# Nanobody design against a DUF721 domain-containing protein from Ignavibacteriota

Target sequence: MLNKEYKSISEIIKDSAELNVIKQTADEYGVVNRFEEIFPELSKVAKPEKIESGFLTVKVENSVWRSELLYQKENLINKINSFFNKKIVTNIKFK

Starting nanobody, numbered sequentially along the chain: DVQLQASGGGSVQAGGSLRLSCVASQNNVNFGLVGWYRQVPGSQRERVALIFISLKNYAGSVEGRFTISRDNAKNSIYLQMNNLKPEDSAVYYCRALSTKEYWGQGTQVTVSS

Predicted starting complex, target first:
């Protein structure tokens, strides 16, 4: 019989799930906060607003830049994820 | 306001080389995208090569023969064109994108067989 200091399987799963949410939130916050560091060239034309479950929203008021960034979407995603050495962003919306 | 001046065009035999240059009138503009485009009369302008941030991209028809480069100290964008073919004949335009879009006036490239 296991003593009470031994965590149950359900407690381990719950603790792991809570830790994963904290990690995801920190990773996603890092994308927004460090966007200008990743893309200093875009600092005046593209502003990250939020990221939710891997979906990054970026405000781009210039229509020429919006078209070019849309064309380059996969390259942007790859550069962000390479910067953090993990898959954080799965898609980008340009508004 | 920024102006782009393209140069380096001319006539060359097939298999030859040319180097195009594009100079920006000011150095205080951070261009996130620079590139070269070309146009023959009666056709739409086509993308030849670009630098987006640090990434270079080429049209399939010129890959391995053309090299785009950038010298920020000289406010210049270059297109090295090797192993030129008659179908490369066109007016070549440089483009730069910051908060605004800028185009050069064009430089003629003519490749004879």
């Amino acid at each position: 019989m296991l003593n009470k200091e031994y965590k149950s399987i359900s407690e381990i799963i719950k603790d792991s799930a809570e830790l994963n949410v904290i990690k995801q939130t920190a990773d996603e916050y890092g994308v927004v906060n460090r966007f200008e560091e990743i893309f200093p060239e875009l600092s005046k034309v593209a502003k990250p607003e939020k990221i939710e479950s891997g979906f990054l929203t970026v405000k781009v008021e210039n229509s020429v830049w919006r078209s070019e960034l849309l064309y380059q979407k996969e390259n942007l995603i790859n550069k962000i994820n390479s910067f953090f050495n993990k898959k954080i962003v799965t898609n980008i919306k340009f508004k | 306001d920024v102006q782009l001046q393209a140069s380096g065009g001319g006539s060359v035999q097939a298999g030859g080389s040319l180097r195009l240059s594009c100079v920006a009138s000011q150095n205080n503009v951070n261009f996130g995208l620079v590139g070269w485009y070309r146009q023959v009369p009666g056709s739409q302008r086509e993308r030849v090569a670009l630098i987006f941030i640090s990434l270079k991209n080429y049209a399939g028809s010129v890959e391995g023969r053309f090299t785009i480069s950038r010298d920020n100290a000289k406010n210049s964008i270059y297109l090295q064109m090797n192993n030129l073919k008659p179908e490369d004949s066109a007016v070549y335009y440089c483009r730069a994108l910051s908060t605004k879009e800028y185009w050069g006036q064009g430089t003629q490239v003519t490749v004879s067989s």

All structures and binding effects described here came from computation rather than measurement.

## 1. L50I and I53P

The CDR2 edits L50I and I53P were together predicted to be damaging. The binder's Ile53 had rested against the target's Phe39, Glu41 and Leu42, whereas proline met Glu41 and Lys79. Position 50 stayed peripheral. Leaving the hydrophobic pair may have outweighed the new contacts of binder Phe52 with target Leu42 and Trp65, though neither edit was isolated. The starting design remained the running best.

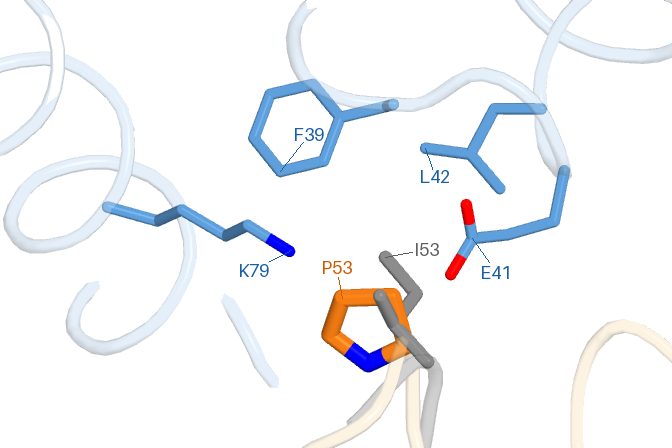
I53P beside target Phe39, Glu41, Leu42 and Lys79, with the old side chain gray, the new one orange and the target's residues blue. In every panel, a dashed line is a polar contact in that particular model; the text follows the consensus of the predictions, so the two can differ.

## 2. G32P

G32P, in CDR1, was predicted to be advantageous. Glycine had only grazed the target's Glu41 and Trp65, but proline sat against both, and binder Phe52 gained contact with target Leu42 and Trp65. The proline ring probably supplied nonpolar surface for the tryptophan while stiffening the loop. This candidate became the running best.

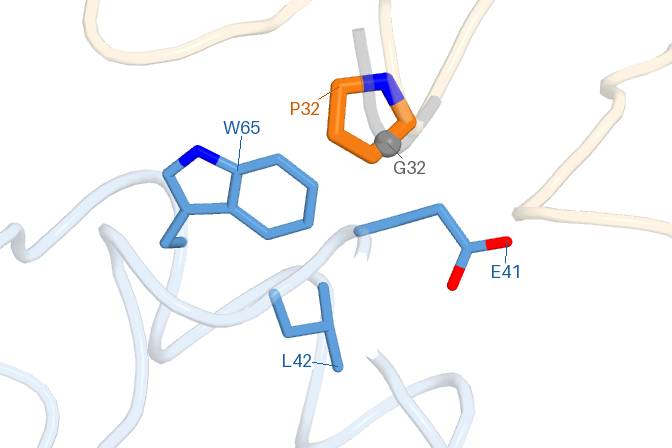
G32P with target Glu41, Leu42 and Trp65.

## 3. F52L

For F52L in CDR2, the prediction was severe damage. Phenylalanine had spanned the target's Leu42, Trp65, Leu69, Gln72 and Leu76. Leucine kept Trp65 and Gln72 but lost the target leucines, and a new contact between binder Leu33 and Trp65 did not compensate. This largely hydrophobic patch seemed to need the reach of an aromatic ring, so Phe52 stayed.

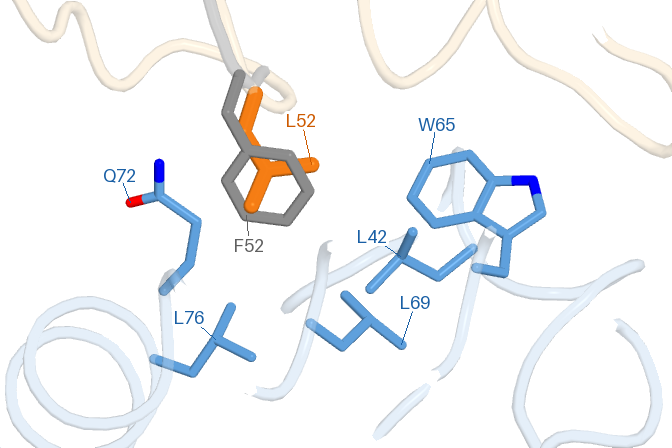
F52L with target Leu42, Trp65, Leu69, Gln72 and Leu76.

## 4. L50S and R95F

Combining L50S in CDR2 with R95F in CDR3 was predicted to be highly damaging. Binder Arg95 had formed a salt bridge with target Glu68, which phenylalanine merely brushed, and position 50 remained marginal. Binder Tyr37 gained a hydrogen bond to Glu68, but Thr99 lost its backbone hydrogen bond to target Asn62. The missing charge pair was a plausible cause, though not tested alone. Both edits were dropped.

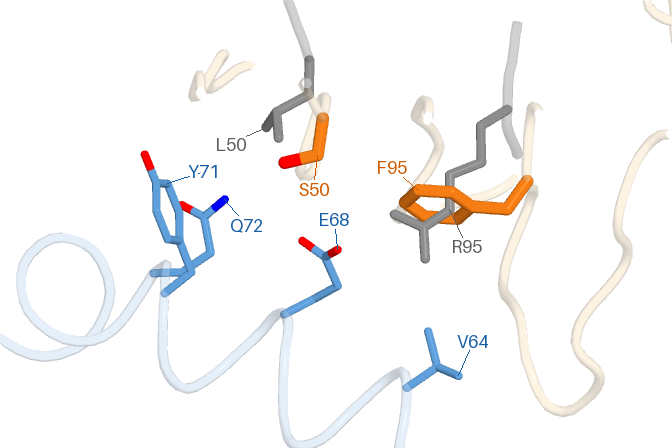
R95F and L50S with target Val64, Glu68, Tyr71 and Gln72.

## 5. L33Y and L55Y

L33Y in CDR1 and L55Y in CDR2 were predicted to be tolerated, with no clear change. Tyr33 kept leucine's contact with target Glu68, hydrogen-bonded to it and reached Trp65. Tyr55 stayed against target Asn75, bonded to its backbone and reached Lys79. The contacts did not explain why these additions brought no benefit. Neither edit was carried forward.

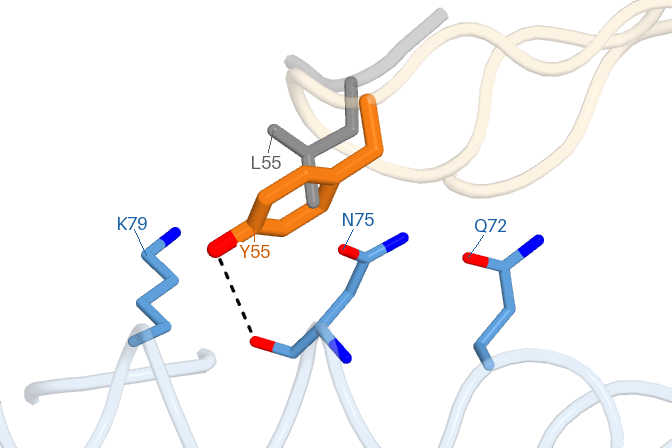
L55Y with target Gln72, Asn75 and Lys79.

## 6. P32G, S54N, R95F and L97I

A candidate carrying P32G, S54N, R95F and L97I, spread over all the CDRs, was predicted to suffer severe damage. It could not be placed reliably on the target, so its contacts were unknown. It gave up the proline against target Trp65 and the arginine paired with Glu68, and it reshaped the leucine beside Val64 and Trp65. Ser54 had been peripheral. No single edit could be blamed, and none was kept.

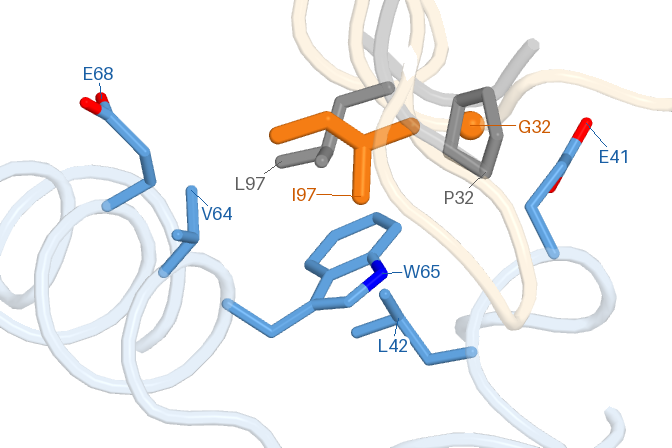
L97I and P32G with target Glu41, Leu42, Val64, Trp65 and Glu68.

## 7. S54D and L55D

The neighboring CDR2 edits S54D and L55D were predicted to be advantageous. Leu55 had simply lain against target Asn75. Aspartate kept that contact, hydrogen-bonded to Asn75 and formed a salt bridge with target Lys79. Asp54 found no lasting partner, where serine had skimmed Lys79. A carboxylate at 55 suited this polar, positively charged spot and was the likelier contributor, although the edits were not separated. Both entered the running best.

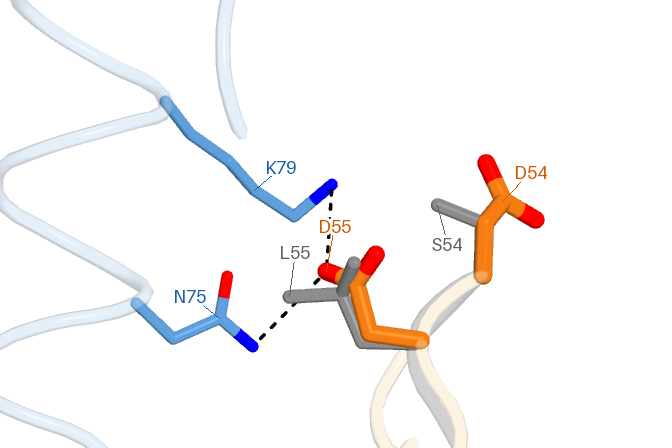
L55D and S54D with target Asn75 and Lys79.

## 8. I53H

On its own, I53H in CDR2 was predicted to be highly damaging. Histidine kept isoleucine's contact with target Glu41, added a hydrogen bond to it and reached Lys79, while binder Pro32 gained target Leu42. Those gains did not explain the result. A polar ring may have been a poor fit next to target Phe39 and Leu42, which isoleucine had touched in the starting design. Ile53 was retained.

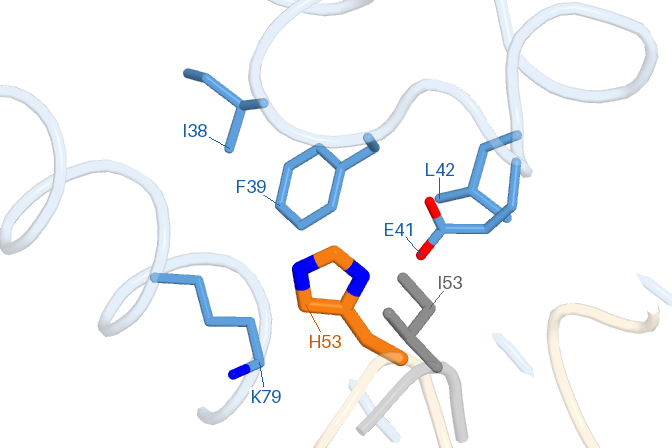
I53H with target Ile38, Phe39, Glu41, Leu42 and Lys79.

## 9. D55W and R95K

D55W in CDR2, paired with R95K in CDR3, was predicted to be damaging. Tryptophan covered the target's Asn75, Leu76 and Lys79 but gave up aspartate's hydrogen bond and salt bridge. Lys95 preserved the salt bridge to target Glu68 without arginine's close packing. Either loss could have mattered, and the running best was unchanged.

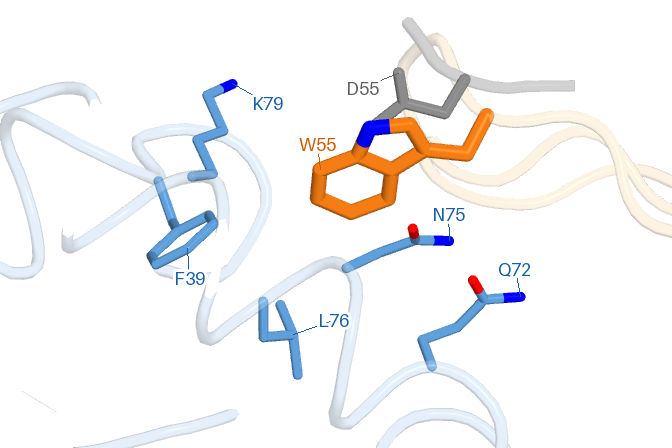
D55W with target Phe39, Gln72, Asn75, Leu76 and Lys79.

## 10. L33Y and N57Y

With L33Y in CDR1 and N57Y in CDR2, the predicted effect was damaging. Tyr33 lay against target Trp65 and Glu68, this time without a hydrogen bond. Asn57 had hardly reached target Tyr71 and Gln72, whereas Tyr57 hydrogen-bonded to Gln72 and Asn75. However, the binder's framework residue Arg47 lost contact with Tyr71, so the added bulk may have disturbed the fit nearby. The pair was set aside.

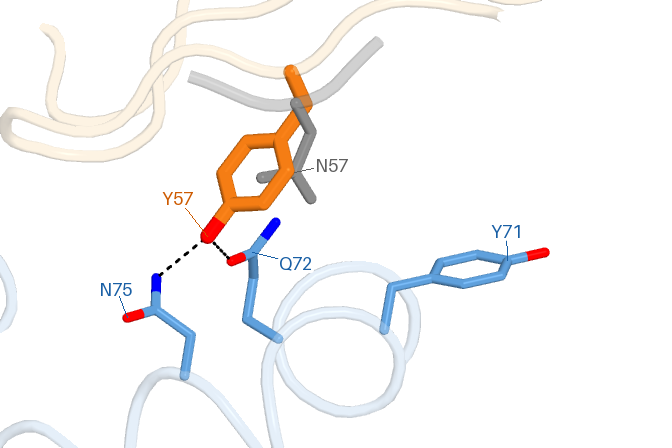
N57Y with target Tyr71, Gln72 and Asn75.

## 11. N30Q, P32S, F52Y and N57D

N30Q and P32S in CDR1, together with F52Y and N57D in CDR2, were predicted to be severely damaging. No dependable binding arrangement emerged. Asn30 and Asn57 had been marginal, but Pro32 and Phe52 had both leaned on target Trp65. Making both more polar may have undermined that hydrophobic contact, though the edits could not be judged separately. All were discarded.

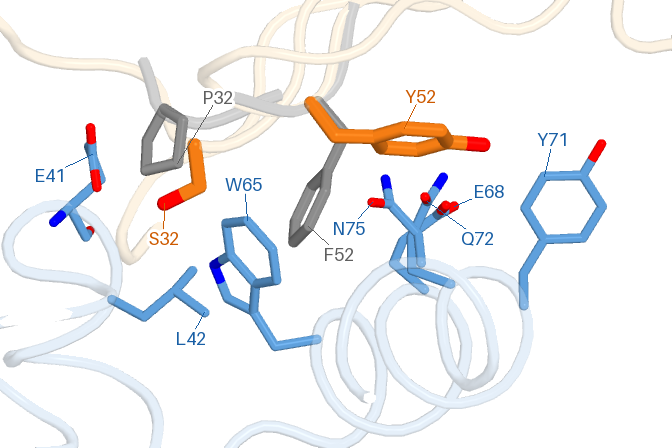
F52Y and P32S, with the variant laid onto the earlier design's pose, beside target Glu41, Leu42, Trp65, Glu68, Tyr71, Gln72 and Asn75.

## 12. L33F and I53T

L33F in CDR1 plus I53T in CDR2 proved highly damaging in the prediction. Position 33 still met target Glu68, position 53 still met Glu41, and binder Glu101 gained contact with target Val64, so the contacts offered little explanation. Threonine's smaller, more polar side chain may have been a poor substitute for isoleucine, but Phe33 could also have contributed. Neither was kept.

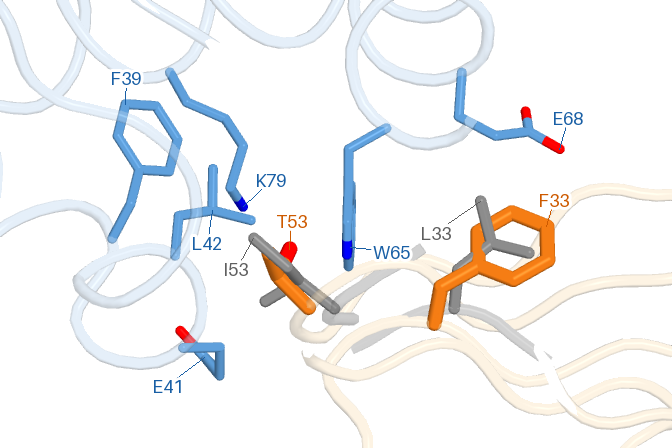
I53T and L33F with target Phe39, Glu41, Leu42, Trp65, Glu68 and Lys79.

## 13. E101D

E101D, in CDR3, was predicted to be tolerated, scoring no differently in any clear way. Both acids only brushed target Val64, so shortening the side chain probably changed little at the interface. The running best kept Glu101.

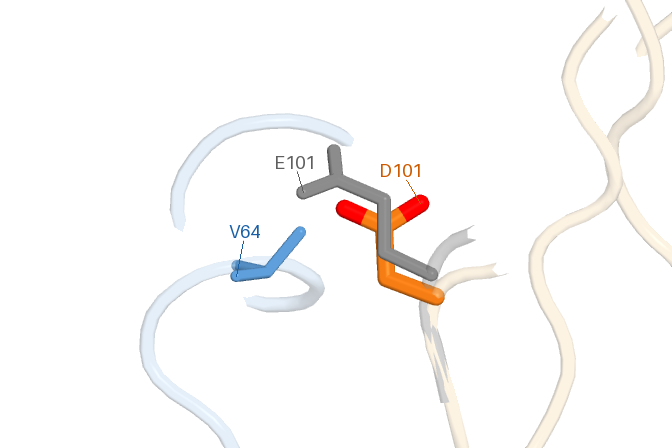
E101D with target Val64.

## 14. V29S, L50P, N57Q and E101D

Together, V29S in CDR1, L50P and N57Q in CDR2, and E101D in CDR3 were predicted to be advantageous. The longer Gln57 hydrogen-bonded to target Gln72, Asp101 settled against Val64, and binder Pro32 gained target Leu42. Position 29 stayed off the interface, and Pro50 gave up leucine's contact with target Tyr71. Binder Asp54 also came close to the like-charged target Glu41. The benefit could not be assigned to one edit, and the whole set entered the running best.

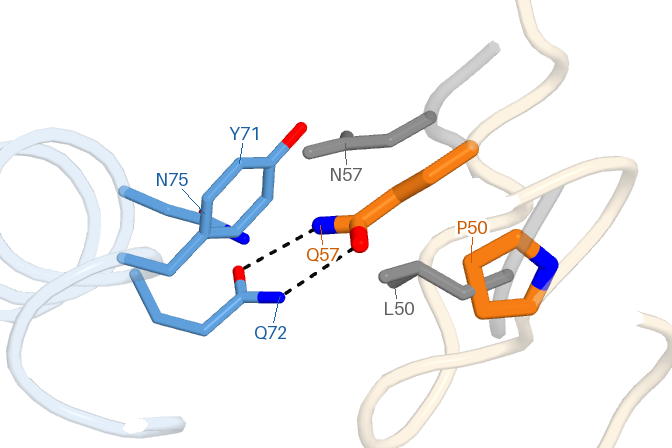
N57Q and L50P with target Tyr71, Gln72 and Asn75.

## 15. L97K

The CDR3 edit L97K was predicted to be damaging. Like leucine, lysine lay against target Val64 and Trp65, but binder Thr99 lost its backbone hydrogen bond to target Asn62. Binder Asp54 no longer sat close to Glu41, which was not enough to compensate. A charged side chain on this nonpolar surface may have unsettled the loop. Leu97 stayed.

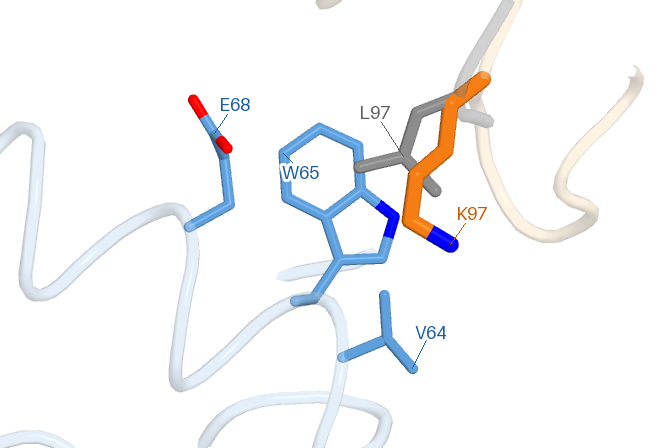
L97K with target Val64, Trp65 and Glu68.

## 16. F52Y and L97F

Severe damage was predicted when F52Y in CDR2 was joined by L97F in CDR3. The candidate's position on the target was too uncertain to read contacts from. Tyrosine could have pushed a hydroxyl among the target leucines around Phe52, or phenylalanine could have crowded Val64 and Trp65 where leucine had fitted. These possibilities were not distinguished, and both edits were dropped.

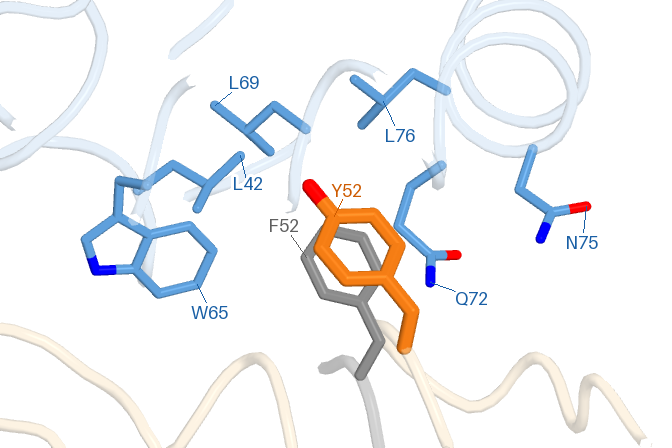
F52Y with target Leu42, Trp65, Leu69, Gln72, Asn75 and Leu76.

## 17. L97R

L97R, in CDR3, was predicted to be damaging. Arginine kept leucine's contacts with target Val64 and Trp65 and made its own hydrogen bond to Asn62, but binder Thr99 lost its backbone bond to that residue. The same loss had accompanied lysine, suggesting that long, positive side chains here disturbed how CDR3 sat. Leucine was retained.

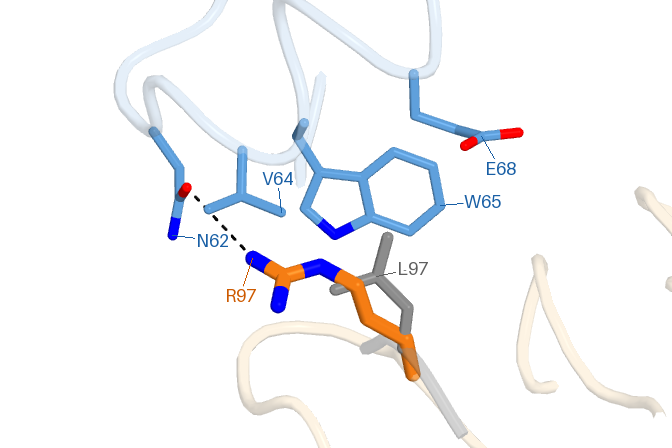
L97R with target Asn62, Val64, Trp65 and Glu68.

## 18. P32R and Q57N

P32R in CDR1 and Q57N in CDR2 were predicted to be highly damaging. Arg32 still touched target Glu41 and Trp65 and bonded to the Glu41 backbone, but it lost Leu42. Asn57 preserved the hydrogen bond to target Gln72. Losing the compact, rigid proline was therefore the more likely cause, though it was not isolated. The running best stood.

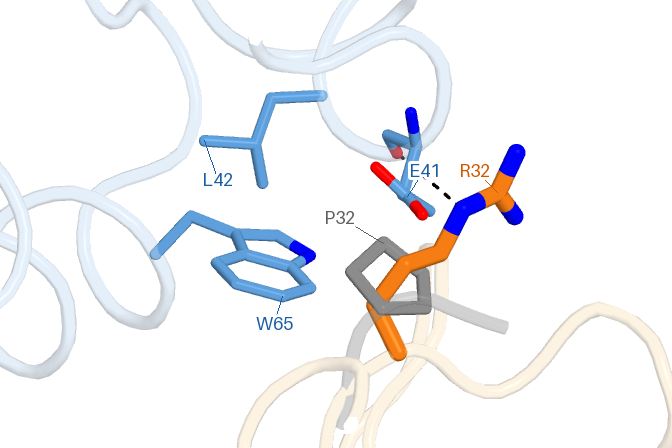
P32R with target Glu41, Leu42 and Trp65.

## 19. N30E, F52T, I53V and L97Q

The combination of N30E, F52T, I53V and L97Q, across all the CDRs, was predicted to be severely damaging. No trustworthy complex was obtained. The edits shrank the binder residues covering the target's hydrophobic patch, made position 97 polar beside Val64 and Trp65, and put an acid near target Glu41. Any of these could have contributed, and none was carried forward.

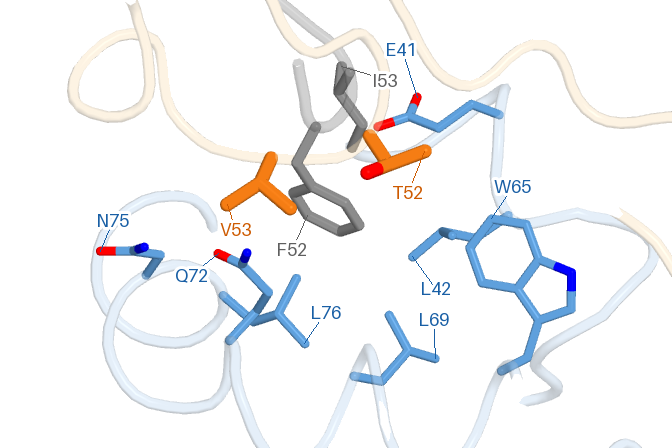
F52T and I53V with target Glu41, Leu42, Trp65, Leu69, Gln72, Asn75 and Leu76.

## The resulting design

Candidate 14 was the overall best, carrying V29S, G32P, L50P, S54D, L55D, N57Q and E101D. It was predicted to bind far better than the starting design, with a confidently modelled interface.

Final sequence: DVQLQASGGGSVQAGGSLRLSCVASQNNSNFPLVGWYRQVPGSQRERVAPIFIDDKQYAGSVEGRFTISRDNAKNSIYLQMNNLKPEDSAVYYCRALSTKDYWGQGTQVTVSS

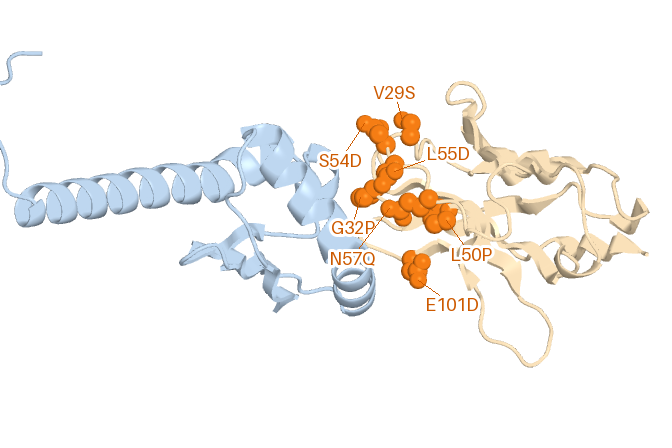
The whole final complex, with the target pale blue, the binder pale orange and the side chains that differ from the start as orange spheres.

## What this target wants

The predictions favored close nonpolar cover of a mostly helical site. Binder Phe52 carried the center, spanning target Leu42, Trp65, Leu69, Gln72 and Leu76. Around it, they favored a compact proline at 32 against Trp65, isoleucine at 53 beside Phe39 and Leu42, and leucine at 97 on Val64 and Trp65.

Around that core, the preferred designs matched the target's polar groups. Binder Arg47 and Arg95 paired with target Glu68, and CDR3 made backbone hydrogen bonds to Trp65 and Asn62 through Ser98 and Thr99. Asp55 bonded to target Asn75 and Gln57 to Gln72, though both arrived alongside other edits. The Asp55 salt bridge to Lys79 was absent from the final model.

The clearest things to avoid, each predicted to be damaging on its own, were leucine at 52, histidine at 53, and lysine or arginine at 97. Every candidate that replaced Pro32 or Arg95 also fared worse, always with other edits present. Larger aromatic residues at 33, 55 and 57 brought no predicted gain in the combinations tried, and extra hydrogen bonds did not make up for disturbing the nonpolar core.